Scientist: The target is a bacterial DJ-1/PfpI family protein.
Target sequence: MKKTAVLIYESYCNFEISVALEGLALKNKEIVVFAKRKDLFKSEEGLTVSPDKSIDEIIIDEYDSLLLPGATDIRSAIEDKDILNFIKNLKIK
Starting antibody, HC then LC, each chain numbered sequentially from its first residue: VH: QVQLVESGGGVVQPGRSLRLSCAASGFTFDDYFMHWVRQAPGKGLEWVAIILADVDVTYYADSVKGRFTISRDNSKNTLHLQMNSLRAEDTAIYYCAREDFSLTLLTYDDDMEVWGQGTTVTVSS VL: QSVLTQPPSVSEAPRQRVTISCSGSSSNIGRYNVNWYQQFPGKAPKLLIYYNDDRPSGVSDRFSGSKSGTSASLAISGLQSEDEAYYYCAALDSSTAADVFGGGTKLTVL

Backbone model:
Amino acid sequence: MKKTAVLIYESYCNFEISVALEGLALKNKEIVVFAKRKDLFKSEEGLTVSPDKSIDEIIIDEYDSLLLPGATDIRSAIEDKDILNFIKNLKIK
Amino acid sequence: QVQLVESGGGVVQPGRSLRLSCAASGFTFDDYFMHWVRQAPGKGLEWVAIILADVDVTYYADSVKGRFTISRDNSKNTLHLQMNSLRAEDTAIYYCAREDFSLTLLTYDDDMEVWGQGTTVTVSS
Amino acid sequence: QSVLTQPPSVSEAPRQRVTISCSGSSSNIGRYNVNWYQQFPGKAPKLLIYYNDDRPSGVSDRFSGSKSGTSASLAISGLQSEDEAYYYCAALDSSTAADVFGGGTKLTVL
């Protein structure tokens, strides 16, 4: 079973992905949290979250899904070409 | 119908400049990243430059860095390529192309990648 | 030389199957998805395959893509004279942060 990639960024909305994360956990799906860099990020709700990997470390063929926080935040995130390339190169199912 | 039309090609001597334009219609131009891709006579495709939707972020192939500038005017739905210090190896057909990944769908658009028909640049002495 | 290596030409008889190879590296095909483009002489390129093996609507299922390791392959079955064109593979390359293209393969239908 391939993994699910989760993308986080500064001020991402944790609430928007929380139900999906629980569903993945109930199915024993492996998740890997990615961010632009291996820094600490603050969610919109004030949670401090550490990613597992930077987006530079992805091997696309290990993943079959991408979990993105919030549609409203995505437009500003994709102004970073590296974030756009990350999203663009994962097959969203 | 989605359409891209390039203009501004011509014959110039080495060291001179040209400015290419690409007129876009039939889609929400502001939402798409735009590319320039070139093809030398009898050769394959070579990526040249990309500009992101909000005009401030651009990337270039190493072969054109410092000489070429990509820009866009969202009010006129127009993409530009300013080509300075032209060299013989810049001789090619230049295509403008819309980014084939849809920001709205978060996947590749089935209406697919849009390319113009190209404008020819010849650099010779 | 192109970062992605393709044979310069391939040929095959009508109704047969042909494959076109695309060899890359860990900085491109080994990490990212592969697209394929079809280009007829004097025309702009057209997207044929994306995400390694997906077809846009309007592209015949005679065209199929695959990827293994740092290599990709385009297969064309039931060859027709209308398939005569140039075919290019493309992938993102992490070292340049840009798409790179193969050198192109001319397909001749005998």
All structures here are modelled, and every effect on binding is a computer's estimate from the interface, not a laboratory measurement. The first mutation is LC L92W, in CDR-L3. What does swapping leucine for a much larger aromatic do?

Colleague: Predicted binding is essentially unchanged, so the starting design stays the current lead. L92 rests against target N85, and W92 rests against the same residue. The extra bulk brings no new contact partner, which probably explains the flat result.

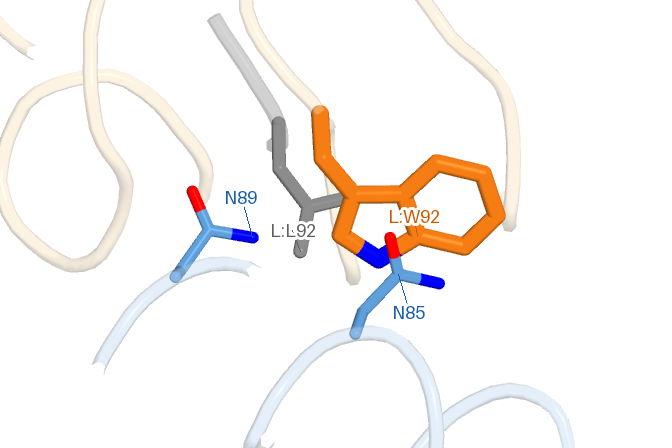
LC L92W beside target N85 and N89, with the old side chain in gray, the new one in orange and target residues in blue. The close-ups each come from a single predicted structure, whose polar contacts are dashed; the text goes by what most predictions agree on, which may be fewer bonds.

Scientist: And LC L92I, which keeps the side chain greasy and about the same size?

Colleague: This design is more likely to bind, by the model, and becomes the current lead. I92 still sits on target N85. Elsewhere, HC F33 now touches target K88, HC L106 reaches target I92, and LC K67 lies closer along target D61. Position 92 itself keeps the same partner, so the gain may come from these small shifts around it.

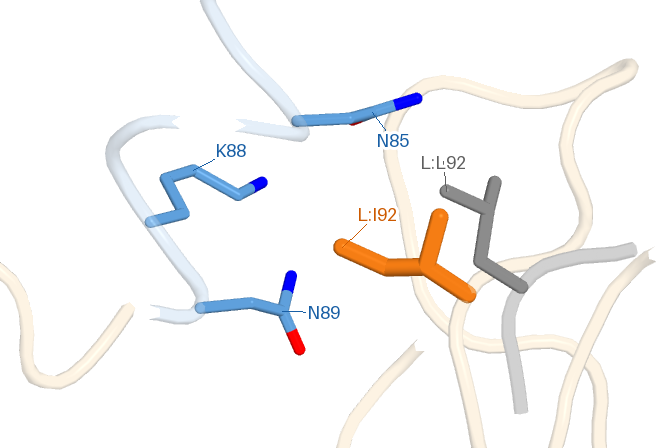
LC L92I with target N85, K88 and N89.

Scientist: Next, two CDR-L1 mutations together: LC R31I and N33T. One removes a positive charge, the other shortens a polar side chain.

Colleague: The pair is expected to reduce affinity, and the current lead stays. R31 lies against target D56, whereas I31 makes only a marginal contact with target I60. N33 bonds to target N89 twice, through its own backbone and through its side chain to the target's backbone; T33 keeps only the first. Losing a positive charge beside an aspartate probably hurts, but the two mutations can't be separated here.

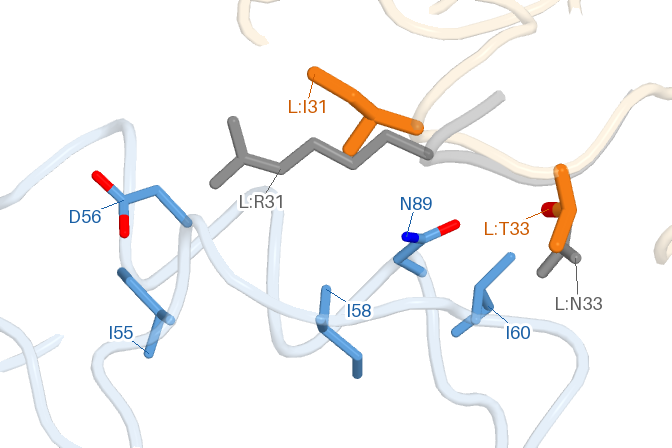
LC R31I and N33T with target I55, D56, I58, I60 and N89.

Scientist: What about LC Y32F, also in CDR-L1? It removes just one hydroxyl.

Colleague: A large predicted loss; the current lead is kept. Y32 packs against target N85 and N89, but with F32 the model can't settle on a dependable placement of the antibody. Y32 shows no hydrogen bond to the target, so the contacts don't explain why the hydroxyl would matter.

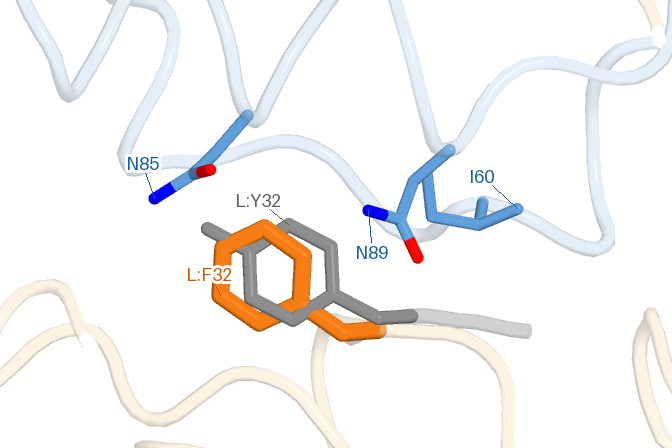
LC Y32F with target I60, N85 and N89.

Scientist: Now one mutation on each chain: HC Y59L in CDR-H2 and LC N33G in CDR-L1.

Colleague: Together they are predicted to be strongly deleterious, so neither is carried forward. The side chain of Y59 hydrogen-bonds to the backbone of target E79 and K81 and also covers K81. N33 makes its two bonds to target N89. Leucine can't hydrogen-bond through its side chain, and glycine has no side chain to do it with, which likely contributes. The variant's pose is unreliable, though, and the blame can't be divided.

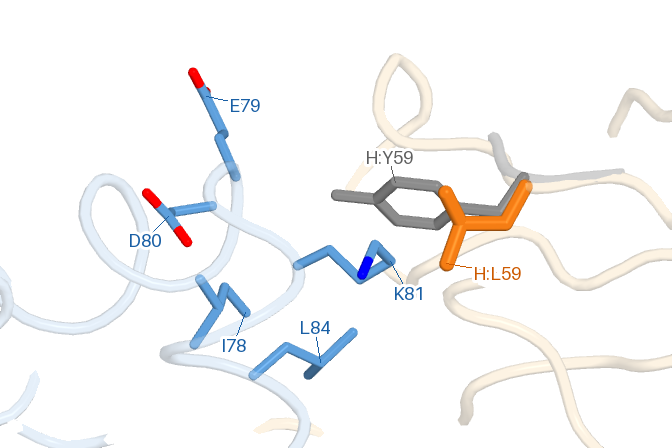
HC Y59L, laid onto the earlier design's pose, with target I78, E79, D80, K81 and L84.

Scientist: Two tyrosines next: HC T107Y in CDR-H3 and LC I92Y in CDR-L3.

Colleague: The prediction is neutral, and the current lead, with I92, remains. Y92 keeps target N85, adds target K81 and hydrogen-bonds to target D82. Meanwhile HC T107 gives up its contact with target I92, and Y107 finds no steady partner. LC K67 also loses its salt bridge with target D61. New contacts on one side may simply be paying for those lost on the other.

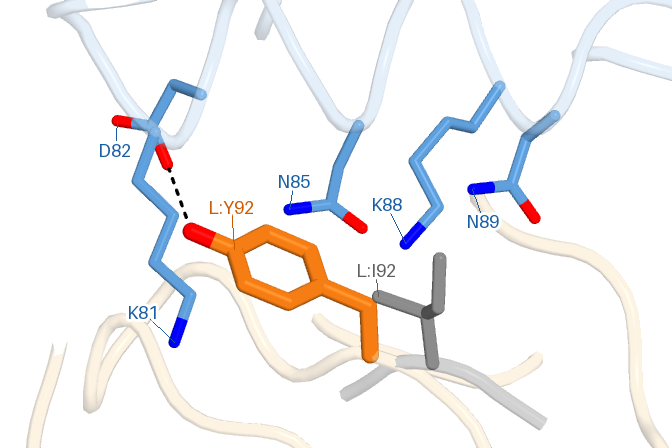
LC I92Y with target K81, D82, N85, K88 and N89.

Scientist: LC G30R, in CDR-L1, puts a long, charged side chain where there was none. How does it do?

Colleague: It is expected to enhance affinity by a large margin, and it becomes the current lead. G30 has no steady contact with the target. R30 lies on target I59, and its backbone pairs with the backbone of target I60. HC F101 loses its touch on target I92, evidently a small price. The likely reason is reach: arginine's long carbon chain can cover an isoleucine that glycine leaves bare.

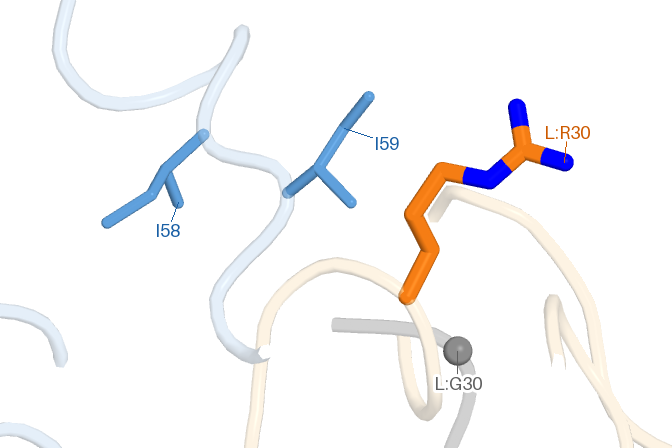
LC G30R with target I58 and I59.

Scientist: With R30 in place, LC Y32F comes back, this time paired with Y51W in CDR-L2.

Colleague: Predicted binding is improved, and both mutations enter the current lead. F32 now holds the same partners as Y32, target N85 and N89. Y51 bonds through its side chain to the backbone of target K88 and packs on target K91; W51 gives up that bond but spreads over target N89, L90 and K91. The salt bridge between LC D54 and target K91 also goes. The broader aromatic surface may outweigh these losses, though this design alone can't say which mutation helps.

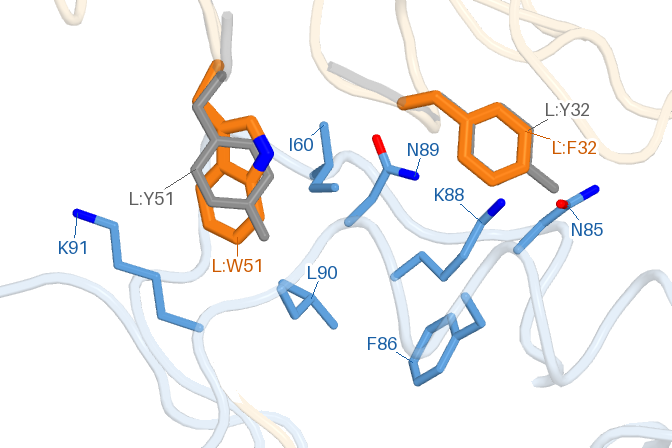
LC Y51W and Y32F with target I60, N85, F86, K88, N89, L90 and K91.

Scientist: Back to position 31, now on its own: LC R31L.

Colleague: Much less likely to bind, by the model, so R31 stays in the current lead. The arginine packs on target D56 and I58, and with leucine no trustworthy pose remains. Leucine is greasy enough for I58 but offers no positive charge to D56, which is the probable weakness. It also fits the poor showing of R31I with N33T.

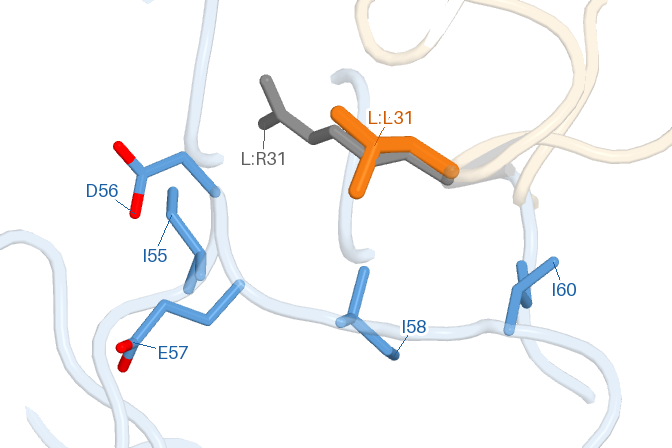
LC R31L, laid onto the earlier design's pose, with target I55, D56, E57, I58 and I60.

Scientist: On the heavy chain, HC D54V in CDR-H2 trades a negative charge for a small greasy side chain.

Colleague: That is predicted to be beneficial, and it becomes the current lead. D54 has no steady contact in the previous lead, and in the starting design it sits near target E79, a like charge. V54 packs on target R75, and its neighbor V55 gains target I78. LC A97 loses a backbone hydrogen bond to target K88. Removing an acid from an area that includes E79 is a plausible source of the gain.

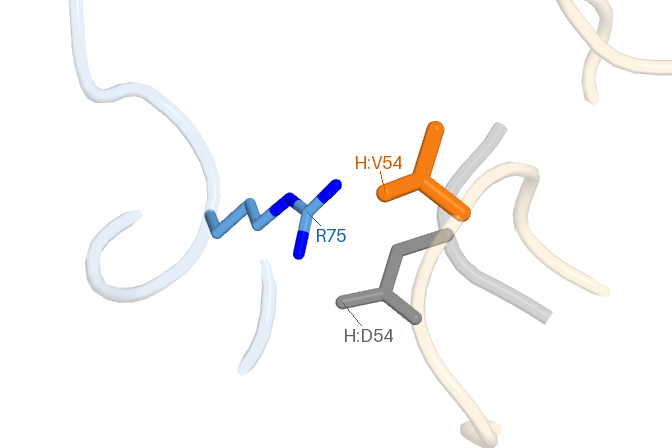
HC D54V with target R75.

Scientist: Then LC F32Y, which restores the original tyrosine while W51 stays.

Colleague: Predicted binding is about the same, so the current lead keeps F32. Both rings pack on target N85 and N89, and the hydroxyl adds no contact. This helps with the earlier pair: since tyrosine does as well here, that gain probably rests on Y51W. Why Y32F looked so poor before R30 and W51 were present remains unexplained.

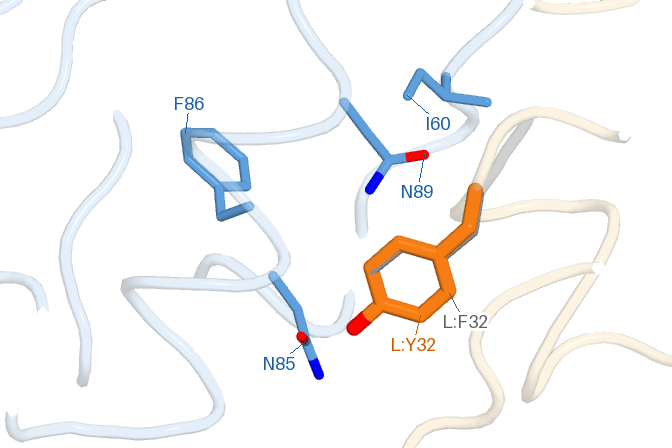
LC F32Y with target I60, N85, F86 and N89.

Scientist: What if position 32 loses its ring altogether, with LC F32L, alongside HC F101Y in CDR-H3?

Colleague: A large predicted loss, and the current lead is unchanged. F32 covers target N85 and N89, and HC F101 packs on target K88; the double variant has no pose worth trusting. Leucine lacks the flat aromatic face that phenylalanine and tyrosine share, which may matter, but F101Y could be equally responsible.

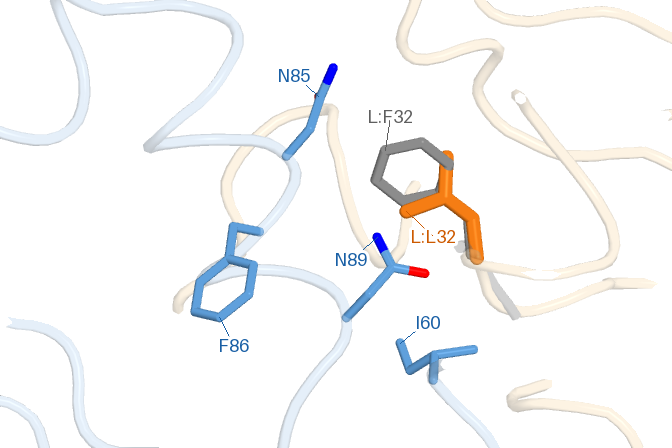
LC F32L, laid onto the earlier design's pose, with target I60, N85, F86 and N89.

Scientist: Two larger side chains now: HC V57H in CDR-H2 and LC S94W in CDR-L3.

Colleague: The pair is expected to reduce affinity sharply; neither is kept. Yet contacts are added. H57 packs on target E79 and bonds to its backbone, where V57 makes only a glancing touch. W94 covers target I55, D56 and D82, but the backbone bond from S94 to target K81 disappears, as does HC V55's contact with target I78. Those losses seem too modest to explain so large a drop.

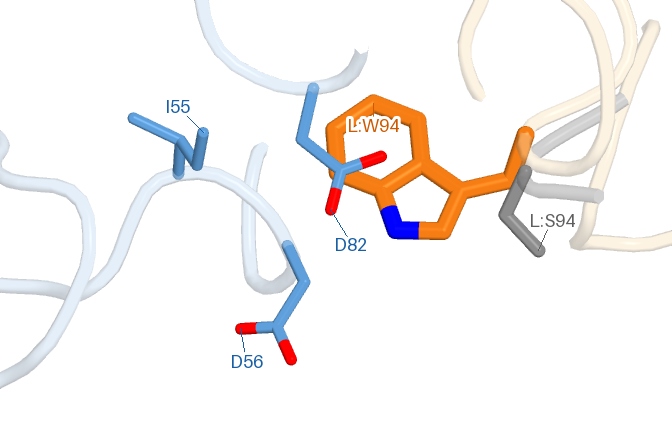
LC S94W with target I55, D56 and D82.

Scientist: LC R30F and I92Q together: an aromatic in CDR-L1, a polar side chain in CDR-L3.

Colleague: Much worse, by the model, so R30 and I92 both stay in the current lead. F30 still packs on target I59 but loses the backbone pairing with target I60. Q92 keeps target N85 and adds a hydrogen bond to target N89. The whole antibody shifts, and HC L52 and V55 drop their contacts with target L84 and I78. Losing that greasy contact probably costs more than one polar bond returns, though neither mutation can be singled out.

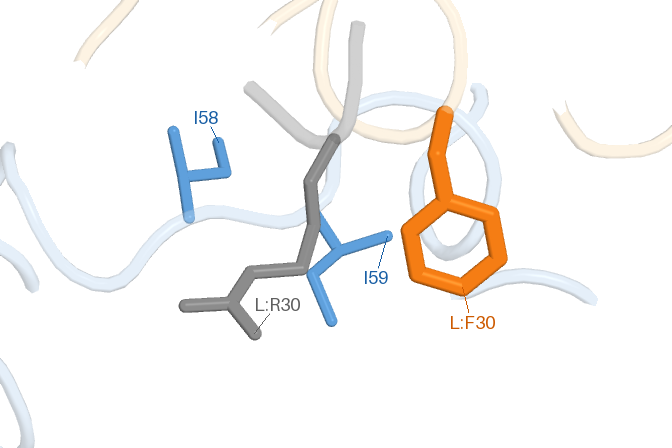
LC R30F with target I58 and I59.

Scientist: Last, HC F33W in CDR-H1, one aromatic for a larger one.

Colleague: A large predicted loss, and F33 stays. W33 keeps target L84 and adds K88, while HC F101 gains target I87. Across the interface, however, LC R30 loses both target I59 and its backbone pairing with I60, and LC R31 lets go of I58. The larger ring may be tilting the antibody away from its light-chain contacts.

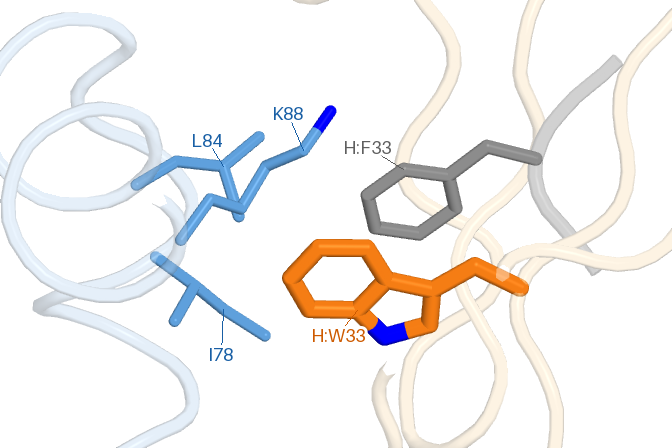
HC F33W with target I78, L84 and K88.

Scientist: So which design finishes on top?

Colleague: The one carrying HC D54V with LC G30R, Y32F, Y51W and L92I. It is predicted to bind far better than the starting design.
Final design, HC then LC: VH: QVQLVESGGGVVQPGRSLRLSCAASGFTFDDYFMHWVRQAPGKGLEWVAIILAVVDVTYYADSVKGRFTISRDNSKNTLHLQMNSLRAEDTAIYYCAREDFSLTLLTYDDDMEVWGQGTTVTVSS VL: QSVLTQPPSVSEAPRQRVTISCSGSSSNIRRFNVNWYQQFPGKAPKLLIYWNDDRPSGVSDRFSGSKSGTSASLAISGLQSEDEAYYYCAAIDSSTAADVFGGGTKLTVL

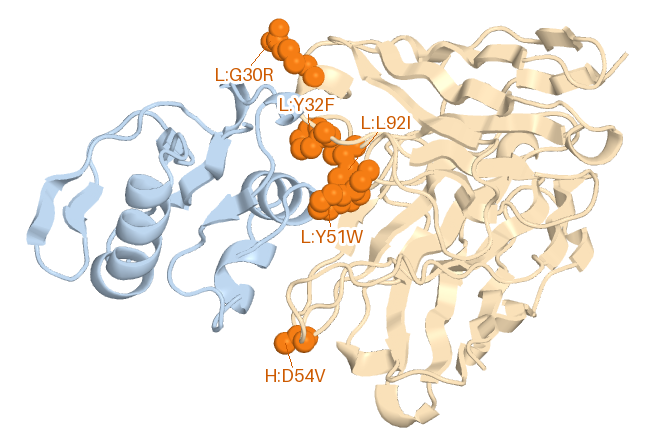
The whole final complex, target in pale blue and binder in pale orange, with side chains that differ from the start as orange spheres.

Scientist: What does this target want from a binder, then?

Colleague: The predictions favor a greasy heavy-chain center: F33, L52, V55, L103 and L106 against target I78, L84 and their apolar neighbors. F33 shouldn't grow to tryptophan, and position 54 does better with valine than with an acid. Charges should be matched, as HC E99 is with target K88 and LC K67 with target D61.

On the light chain, keep arginine at 31, near target D56; both greasy replacements do badly, though one came with N33T. Position 30 favors a long arginine over glycine. Position 32 takes phenylalanine or tyrosine equally well in the later design, and 51 favors tryptophan. At 92, isoleucine is the best choice seen, although larger aromatics are tolerated.

Some advice stays tentative, because the mutations came in pairs: keep HC Y59 and LC N33 for their hydrogen bonds, and be wary of bulk at LC 94. Above all, extra contacts at one position don't guarantee a better design if the rest of the interface slips.